# Fitting a minibinder to a mixed greasy and charged site on a CARD protein

The chemical problem at this site was that exposed hydrophobic side chains lay among arginines, lysines and a glutamate. A binder had to cover the greasy parts without stranding the charges. The target was a CARD domain-containing protein from Otophysi fish, possibly just one domain of it, and the binder was a 91-residue minibinder.

Target sequence: IKMSALSEKELNGCRTLLALLSAGDLLALSDTVTNRLVCVESPREAIEAIVAYSQSAEELLKRRRVHREVIFKYLAKEGVVVPPNSEKHQLVKRTLELWSSGNVGIKTCHKLRTYLTTRAISMNGDLSTSGGM

Starting binder: PSPIVKFLSSLIEILGYYLPKLYMLQVDLYTLKEKKKREKEEEQEEGEDEEEQEELGELIKILSFMISIVDSIMMTFNAIINILDALIAAQ

Every structure and binding outcome here came from computation, and nothing was measured. Each round tested substitutions on the best design so far.

## The contact face of helix 1

In round 1, the V27M/Y30F/K35R variant was predicted to lose much of its affinity. Binder V27 had rested against target F72, K73 and A76, Y30 against P84, and K35 had grazed E69. The variant could not be placed reliably. Methionine may have crowded the valine's spot, but its effect was not isolated.

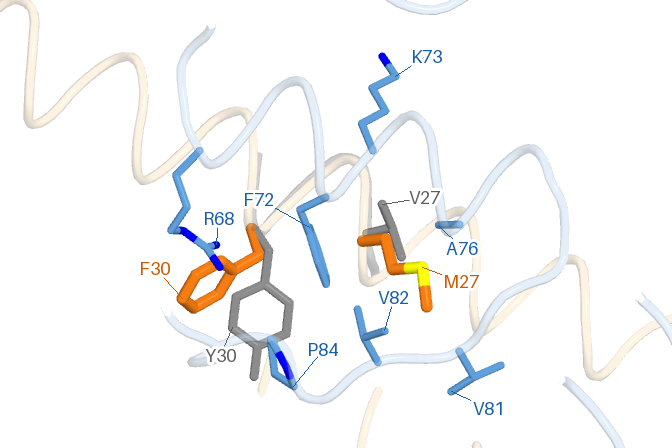
V27M and Y30F overlaid on the earlier pose near target F72, K73, A76 and P84, with old side chains gray, new ones orange and target residues blue. Throughout, dashed lines are the polar contacts of just the one model drawn; the text goes by what most predictions agree on, which may be fewer bonds.

According to the structural model, K35R/L87M increased binding in round 2, and both substitutions were kept. Binder R35 only brushed target E69, as the lysine had, and position 87 had no lasting contact either way. The pose moved, but these contacts did not explain the gain.

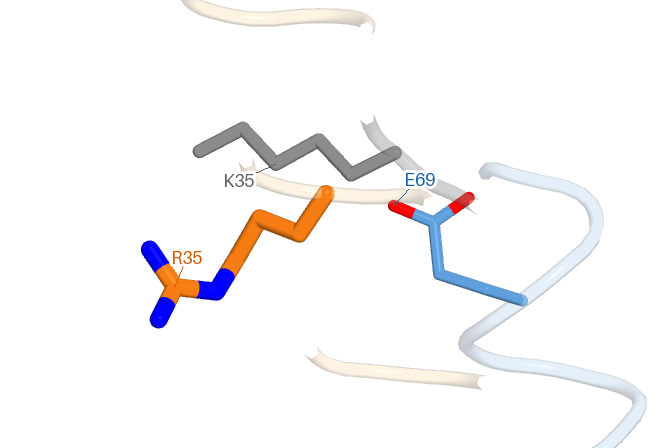
K35R beside target E69.

Round 3, E13Q/V27D, gave a large predicted affinity loss, with no trustworthy pose. Binder E13 had hardly reached target R113, whereas V27 had sat on F72, K73 and A76. Putting a carboxylate on that largely nonpolar surface was the likelier cost, even with a lysine nearby.

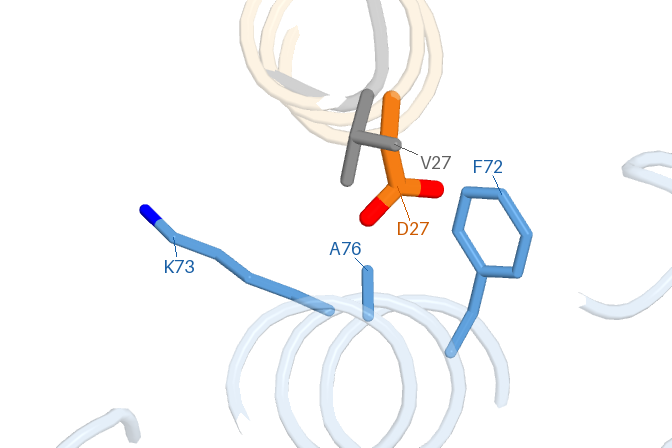
V27D overlaid on the earlier pose at target F72, K73 and A76.

Round 4 looked at T31V/K37E, and the predicted call was enhanced binding, so both were carried forward. Binder T31 had packed against target E69, and valine also reached K73. Replacing a hydroxyl with a methyl plausibly suited the carbon stems of those charged residues. Position 37 stayed off the interface, while binder P20 left target L116 as the pose shifted.

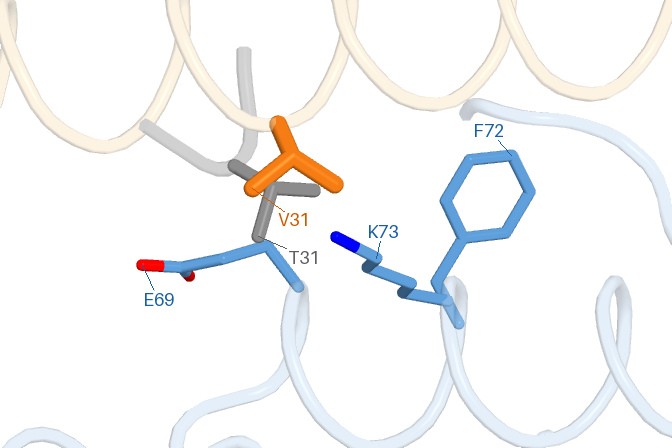
T31V among target E69, F72 and K73.

With Y23T/V31L in round 5, the binder was expected to hold the target far less avidly. Binder Y23 had lain against target V81 and L112, and V31 against E69 and K73. No dependable pose emerged. Threonine may have been too short, leucine too bulky, or both.

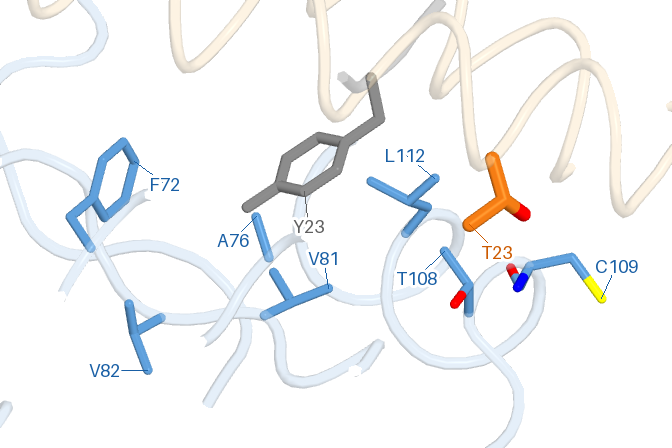
Y23T overlaid on the earlier pose near target A76, V81 and L112.

The Y23M/D71H variant of round 6 lost affinity heavily in the prediction, again without a credible pose. Binder D71 had no stable target contact at this stage, so suspicion fell on position 23. Flexible methionine was probably a poor stand-in for a flat ring against target V81 and L112.

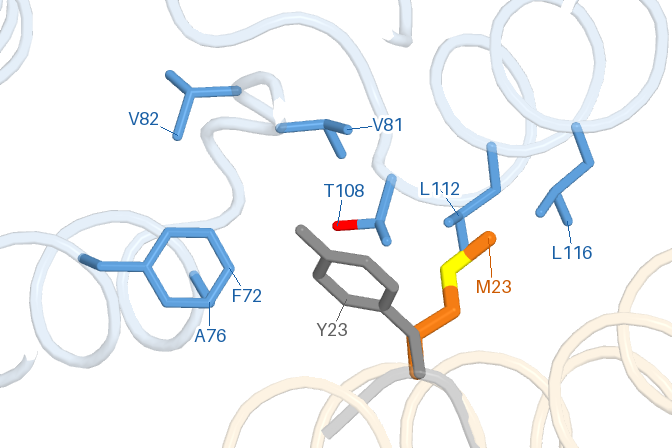
Y23M overlaid on the earlier pose near target F72, V81 and L112.

## Helix 2 and the surrounding surface

In round 7, the model had S68E increasing binding, and it joined the best design so far. Neither side chain touched the target consistently, yet the binder settled differently. Its Y23 gained a hydrogen bond to the backbone of target V82, L19 met R113 and M75 met L116, while M24 left K77. The effect looked indirect, though a negative charge may have suited this arginine-rich site.

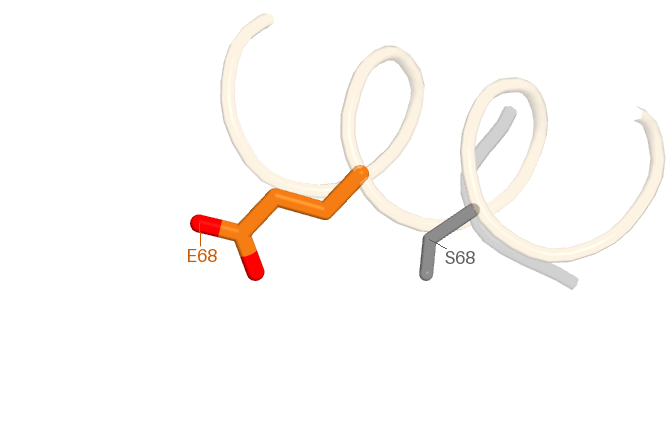
S68E with the old binder laid onto the new pose, and no target residue close enough to draw.

Round 8, E51Q/E68M/I81M, came out as a predicted affinity loss. Binder positions 51 and 68 stayed clear of the target, and M81 lacked the isoleucine's contact with target R113. In the shifted pose, binder Y23 lost its hydrogen bond, L19 left R113 and P20 left C109. Removing E68 may have undone the previous gain, but the other substitutions confounded that reading.

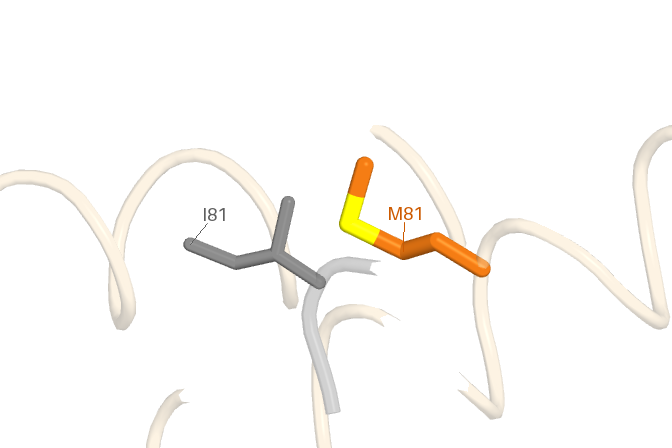
I81M with the old binder laid onto the new pose, and no target residue within drawing range.

For L25M/N82Q in round 9, the computed call was reduced binding. Binder N82 had hydrogen-bonded to target R113 and T117, and glutamine held neither, suggesting that the amide needed the shorter reach. Position 25 remained out of contact. The pose moved, and the binder also lost its Y23 hydrogen bond and M75's packing on target L116.

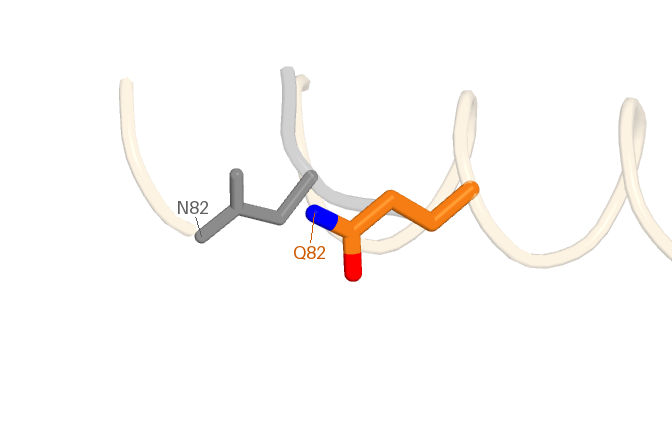
N82Q with the old binder laid onto the new pose, and no target residue near enough to show.

With L11Q/E46K/I81M in round 10, the binder was predicted to bind more avidly, and all three were retained. Binder M81 now packed against target R113 as isoleucine had, so methionine was not inherently harmful there. Positions 11 and 46 stayed off the target. Binder P20 gained target L112, while L19 and N78 let go of R113. These exchanges offered no clear explanation.

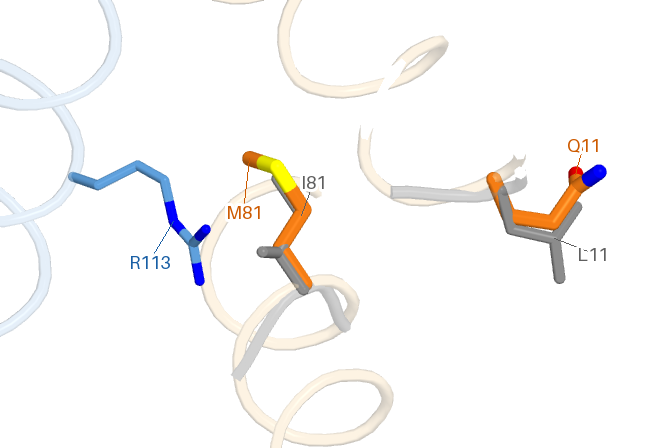
I81M and L11Q, with target R113.

## The surface from target A76 to T117

Round 11's Y23L/V27A variant was computed to lose a great deal of affinity. Binder L23 still touched target A76 and L112, but gave up V81 and had no hydroxyl to offer the V82 backbone. A27 kept target F72 and K73 but lost A76. Both smaller side chains probably left the surface underfilled.

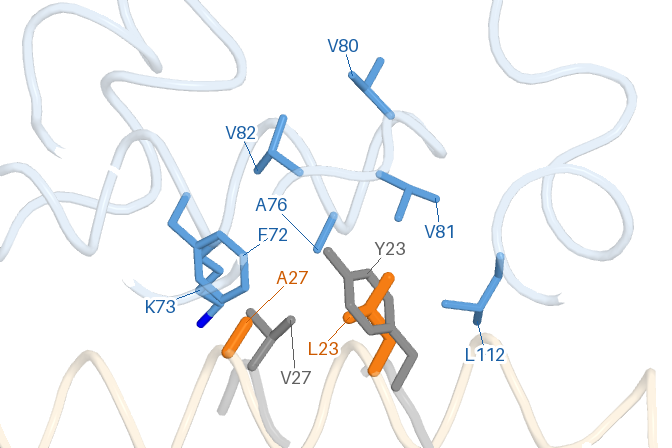
Y23L and V27A near target F72, K73, A76, V81, V82 and L112.

According to the model, E34D/N78F sharply decreased binding in round 12. Binder D34 preserved the salt bridge to target R68. F78 packed against target R113, L116 and T117, but could not replace the asparagine's hydrogen bond to T117. Binder M74 and M75 also came off L116, so the ring may have displaced its neighbours, although E34D could have contributed.

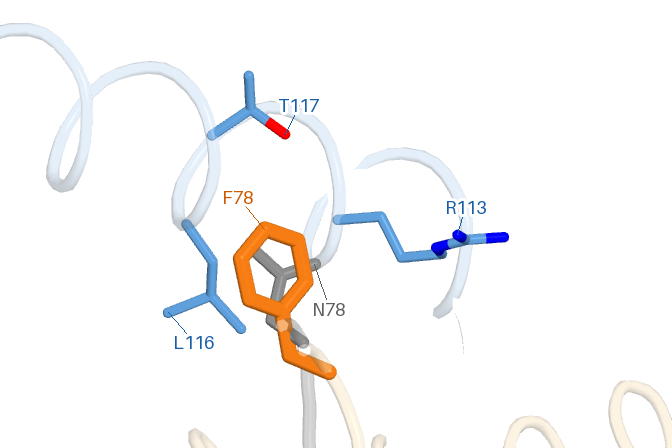
N78F against target R113, L116 and T117.

Round 13, Y23K alone, brought a large predicted affinity loss and no reliable pose. Binder Y23 had covered target A76, V81 and L112 while bonding to the V82 backbone. This isolated the position's importance, presumably because a flexible, charged chain could not reproduce the ring's fit.

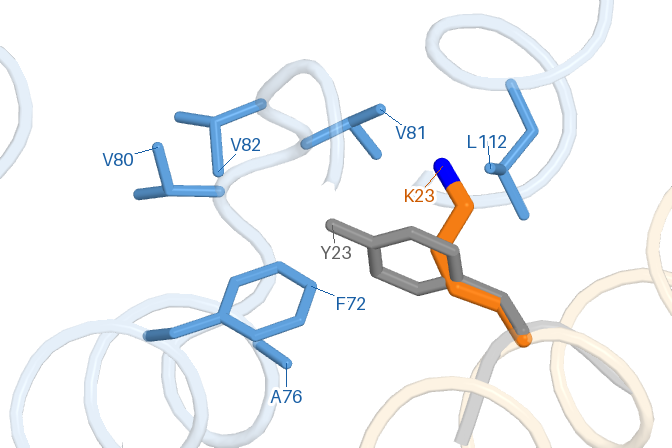
Y23K overlaid on the earlier pose near target A76, V81, V82 and L112.

Round 14 examined Y23V/N78L, and the predicted verdict was greatly reduced binding. Of the tyrosine's partners, binder V23 retained only target L112. L78 packed against R113 and L116, but both binder positions 78 and 82 lost their hydrogen bonds to T117. A new salt bridge from binder R35 to target E69 apparently could not compensate.

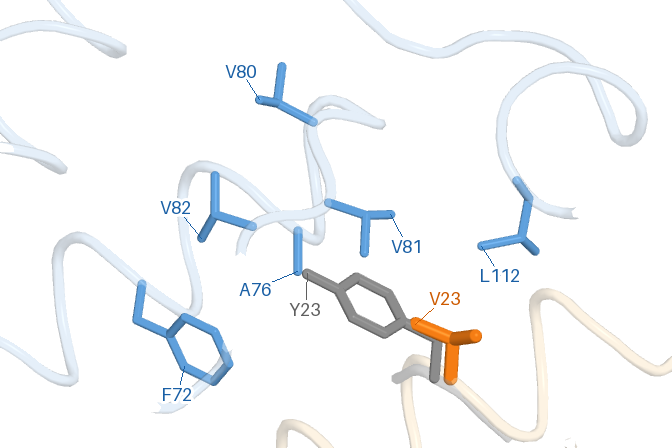
Y23V near target A76, V81, V82 and L112.

## Target R68, E69 and the neighbouring loops

With L19M/E34R/D71Q in round 15, the binder was modelled as binding far less avidly, and its placement was uncertain. Binder L19 had packed on target L112 and L116, while E34 paired with R68 and D71, by now, with R119. Removing both acids, and setting an arginine opposite R68, seemed the likeliest trouble.

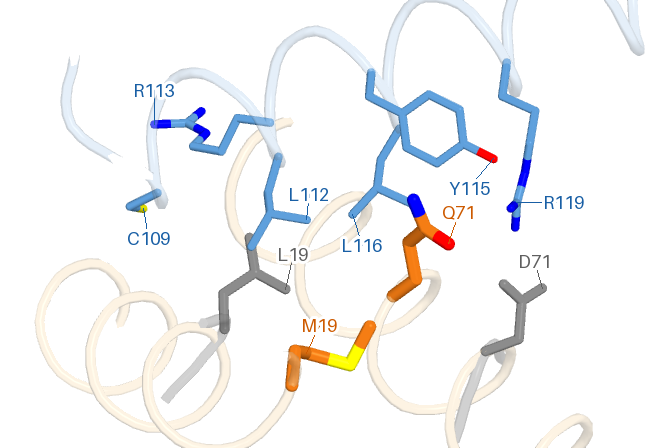
L19M and D71Q overlaid on the earlier pose near target L112, L116 and R119.

The E34I/R35V variant in round 16 was predicted to lose affinity, though less drastically. Binder I34 kept the packing on target E69 and removed a like-charge approach to it, but sacrificed the R68 salt bridge. V35 lost the arginine's hydrogen bond to the backbone of target L20. Binder Y30 picked up a hydrogen bond to R68, perhaps softening the loss, while Y23 lost its own to V82.

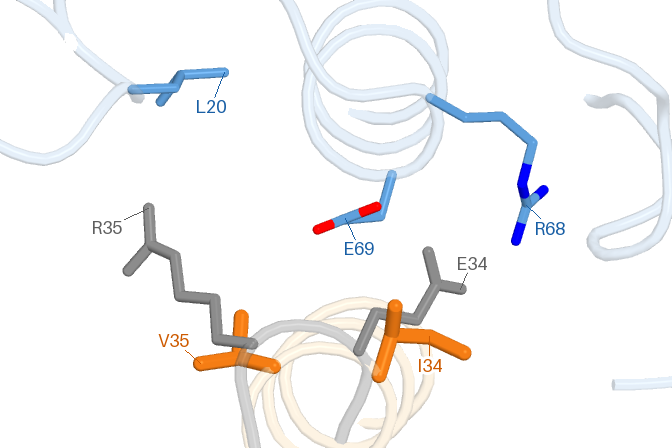
E34I and R35V near target L20, R68 and E69.

In round 17, the model showed M24V/E34N/M74V strongly decreasing binding. Binder V24 no longer reached target A76, and neutral N34 lost the salt bridge to R68, while V74 still touched L116. The binder's Y23 hydrogen bond vanished too. Shorter reach and lost charge may both have mattered.

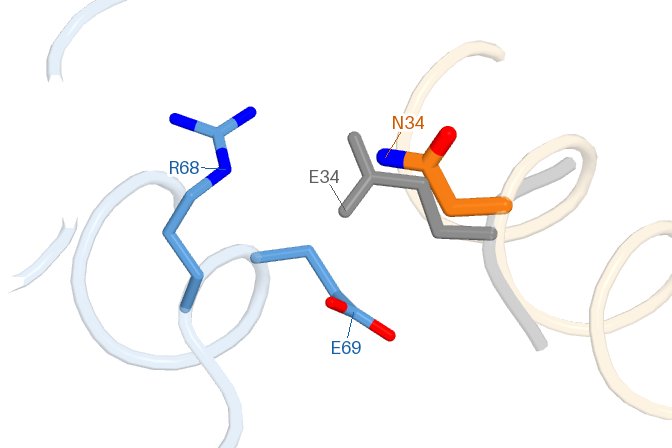
E34N beside target R68 and E69.

Round 18, Q26W/F77I, produced a large predicted affinity loss. Binder Q26 had only skimmed target P84, whereas tryptophan packed against both P84 and F72. However, binder Y30 lost F72, and Y23 and R35 lost their hydrogen bonds to the target backbone. The bulky ring may have disturbed the existing fit. Position 77 stayed out of contact, though F77I could have altered the binder's own packing.

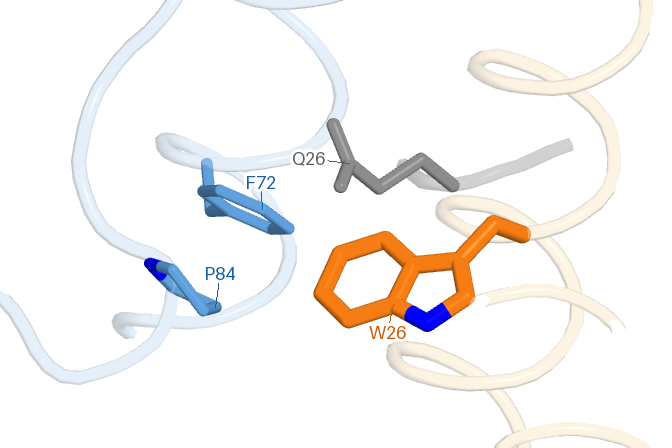
Q26W against target F72 and P84.

## The interface as a whole

The best design overall came from round 10 and carried L11Q/T31V/K35R/K37E/E46K/S68E/I81M/L87M. It was predicted to bind far better than the start, with a confidently modelled interface.

Final binder: PSPIVKFLSSQIEILGYYLPKLYMLQVDLYVLKERKEREKEEEQEKGEDEEEQEELGELIKILSFMIEIVDSIMMTFNAIMNILDAMIAAQ

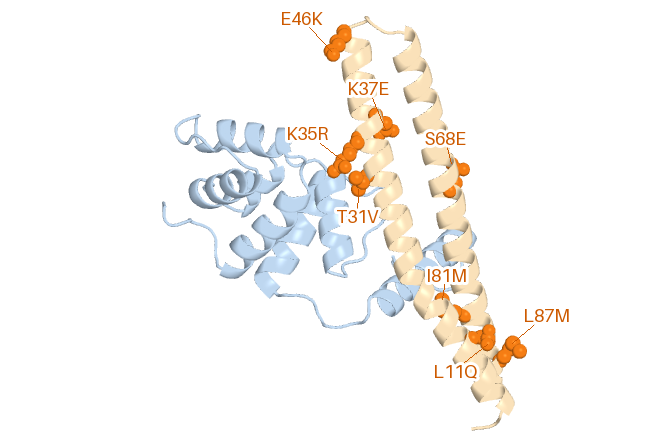
The final complex, with the target pale blue, the binder pale orange and side chains that differ from the start as orange spheres.

The predictions favored tyrosine at binder position 23, its ring covering target A76, V81 and L112 and its hydroxyl available to the V82 backbone. Around it they favored compact valines at 27 and 31 along target E69 to A76, with binder L19, P20, M24, Y30, M74 and M75 supplying further packing.

The preferred polar contacts were short amides at binder 78 and 82 facing target T117 and R113, and an acid at 34 facing R68. In the best model, binder D28, R38, D71 and D85 paired with target K73, E69, R119 and R113 respectively, and binder R35 bonded to the target's L20 backbone. Glutamate at binder 68 helped without steady contact.

The predictions argued against replacing binder Y23, resizing or charging V27, removing the acid at 34, lengthening N82, or adding hydrophobic bulk at 26 or 78. Apart from Y23K, those warnings came from combined substitutions and remained inferences.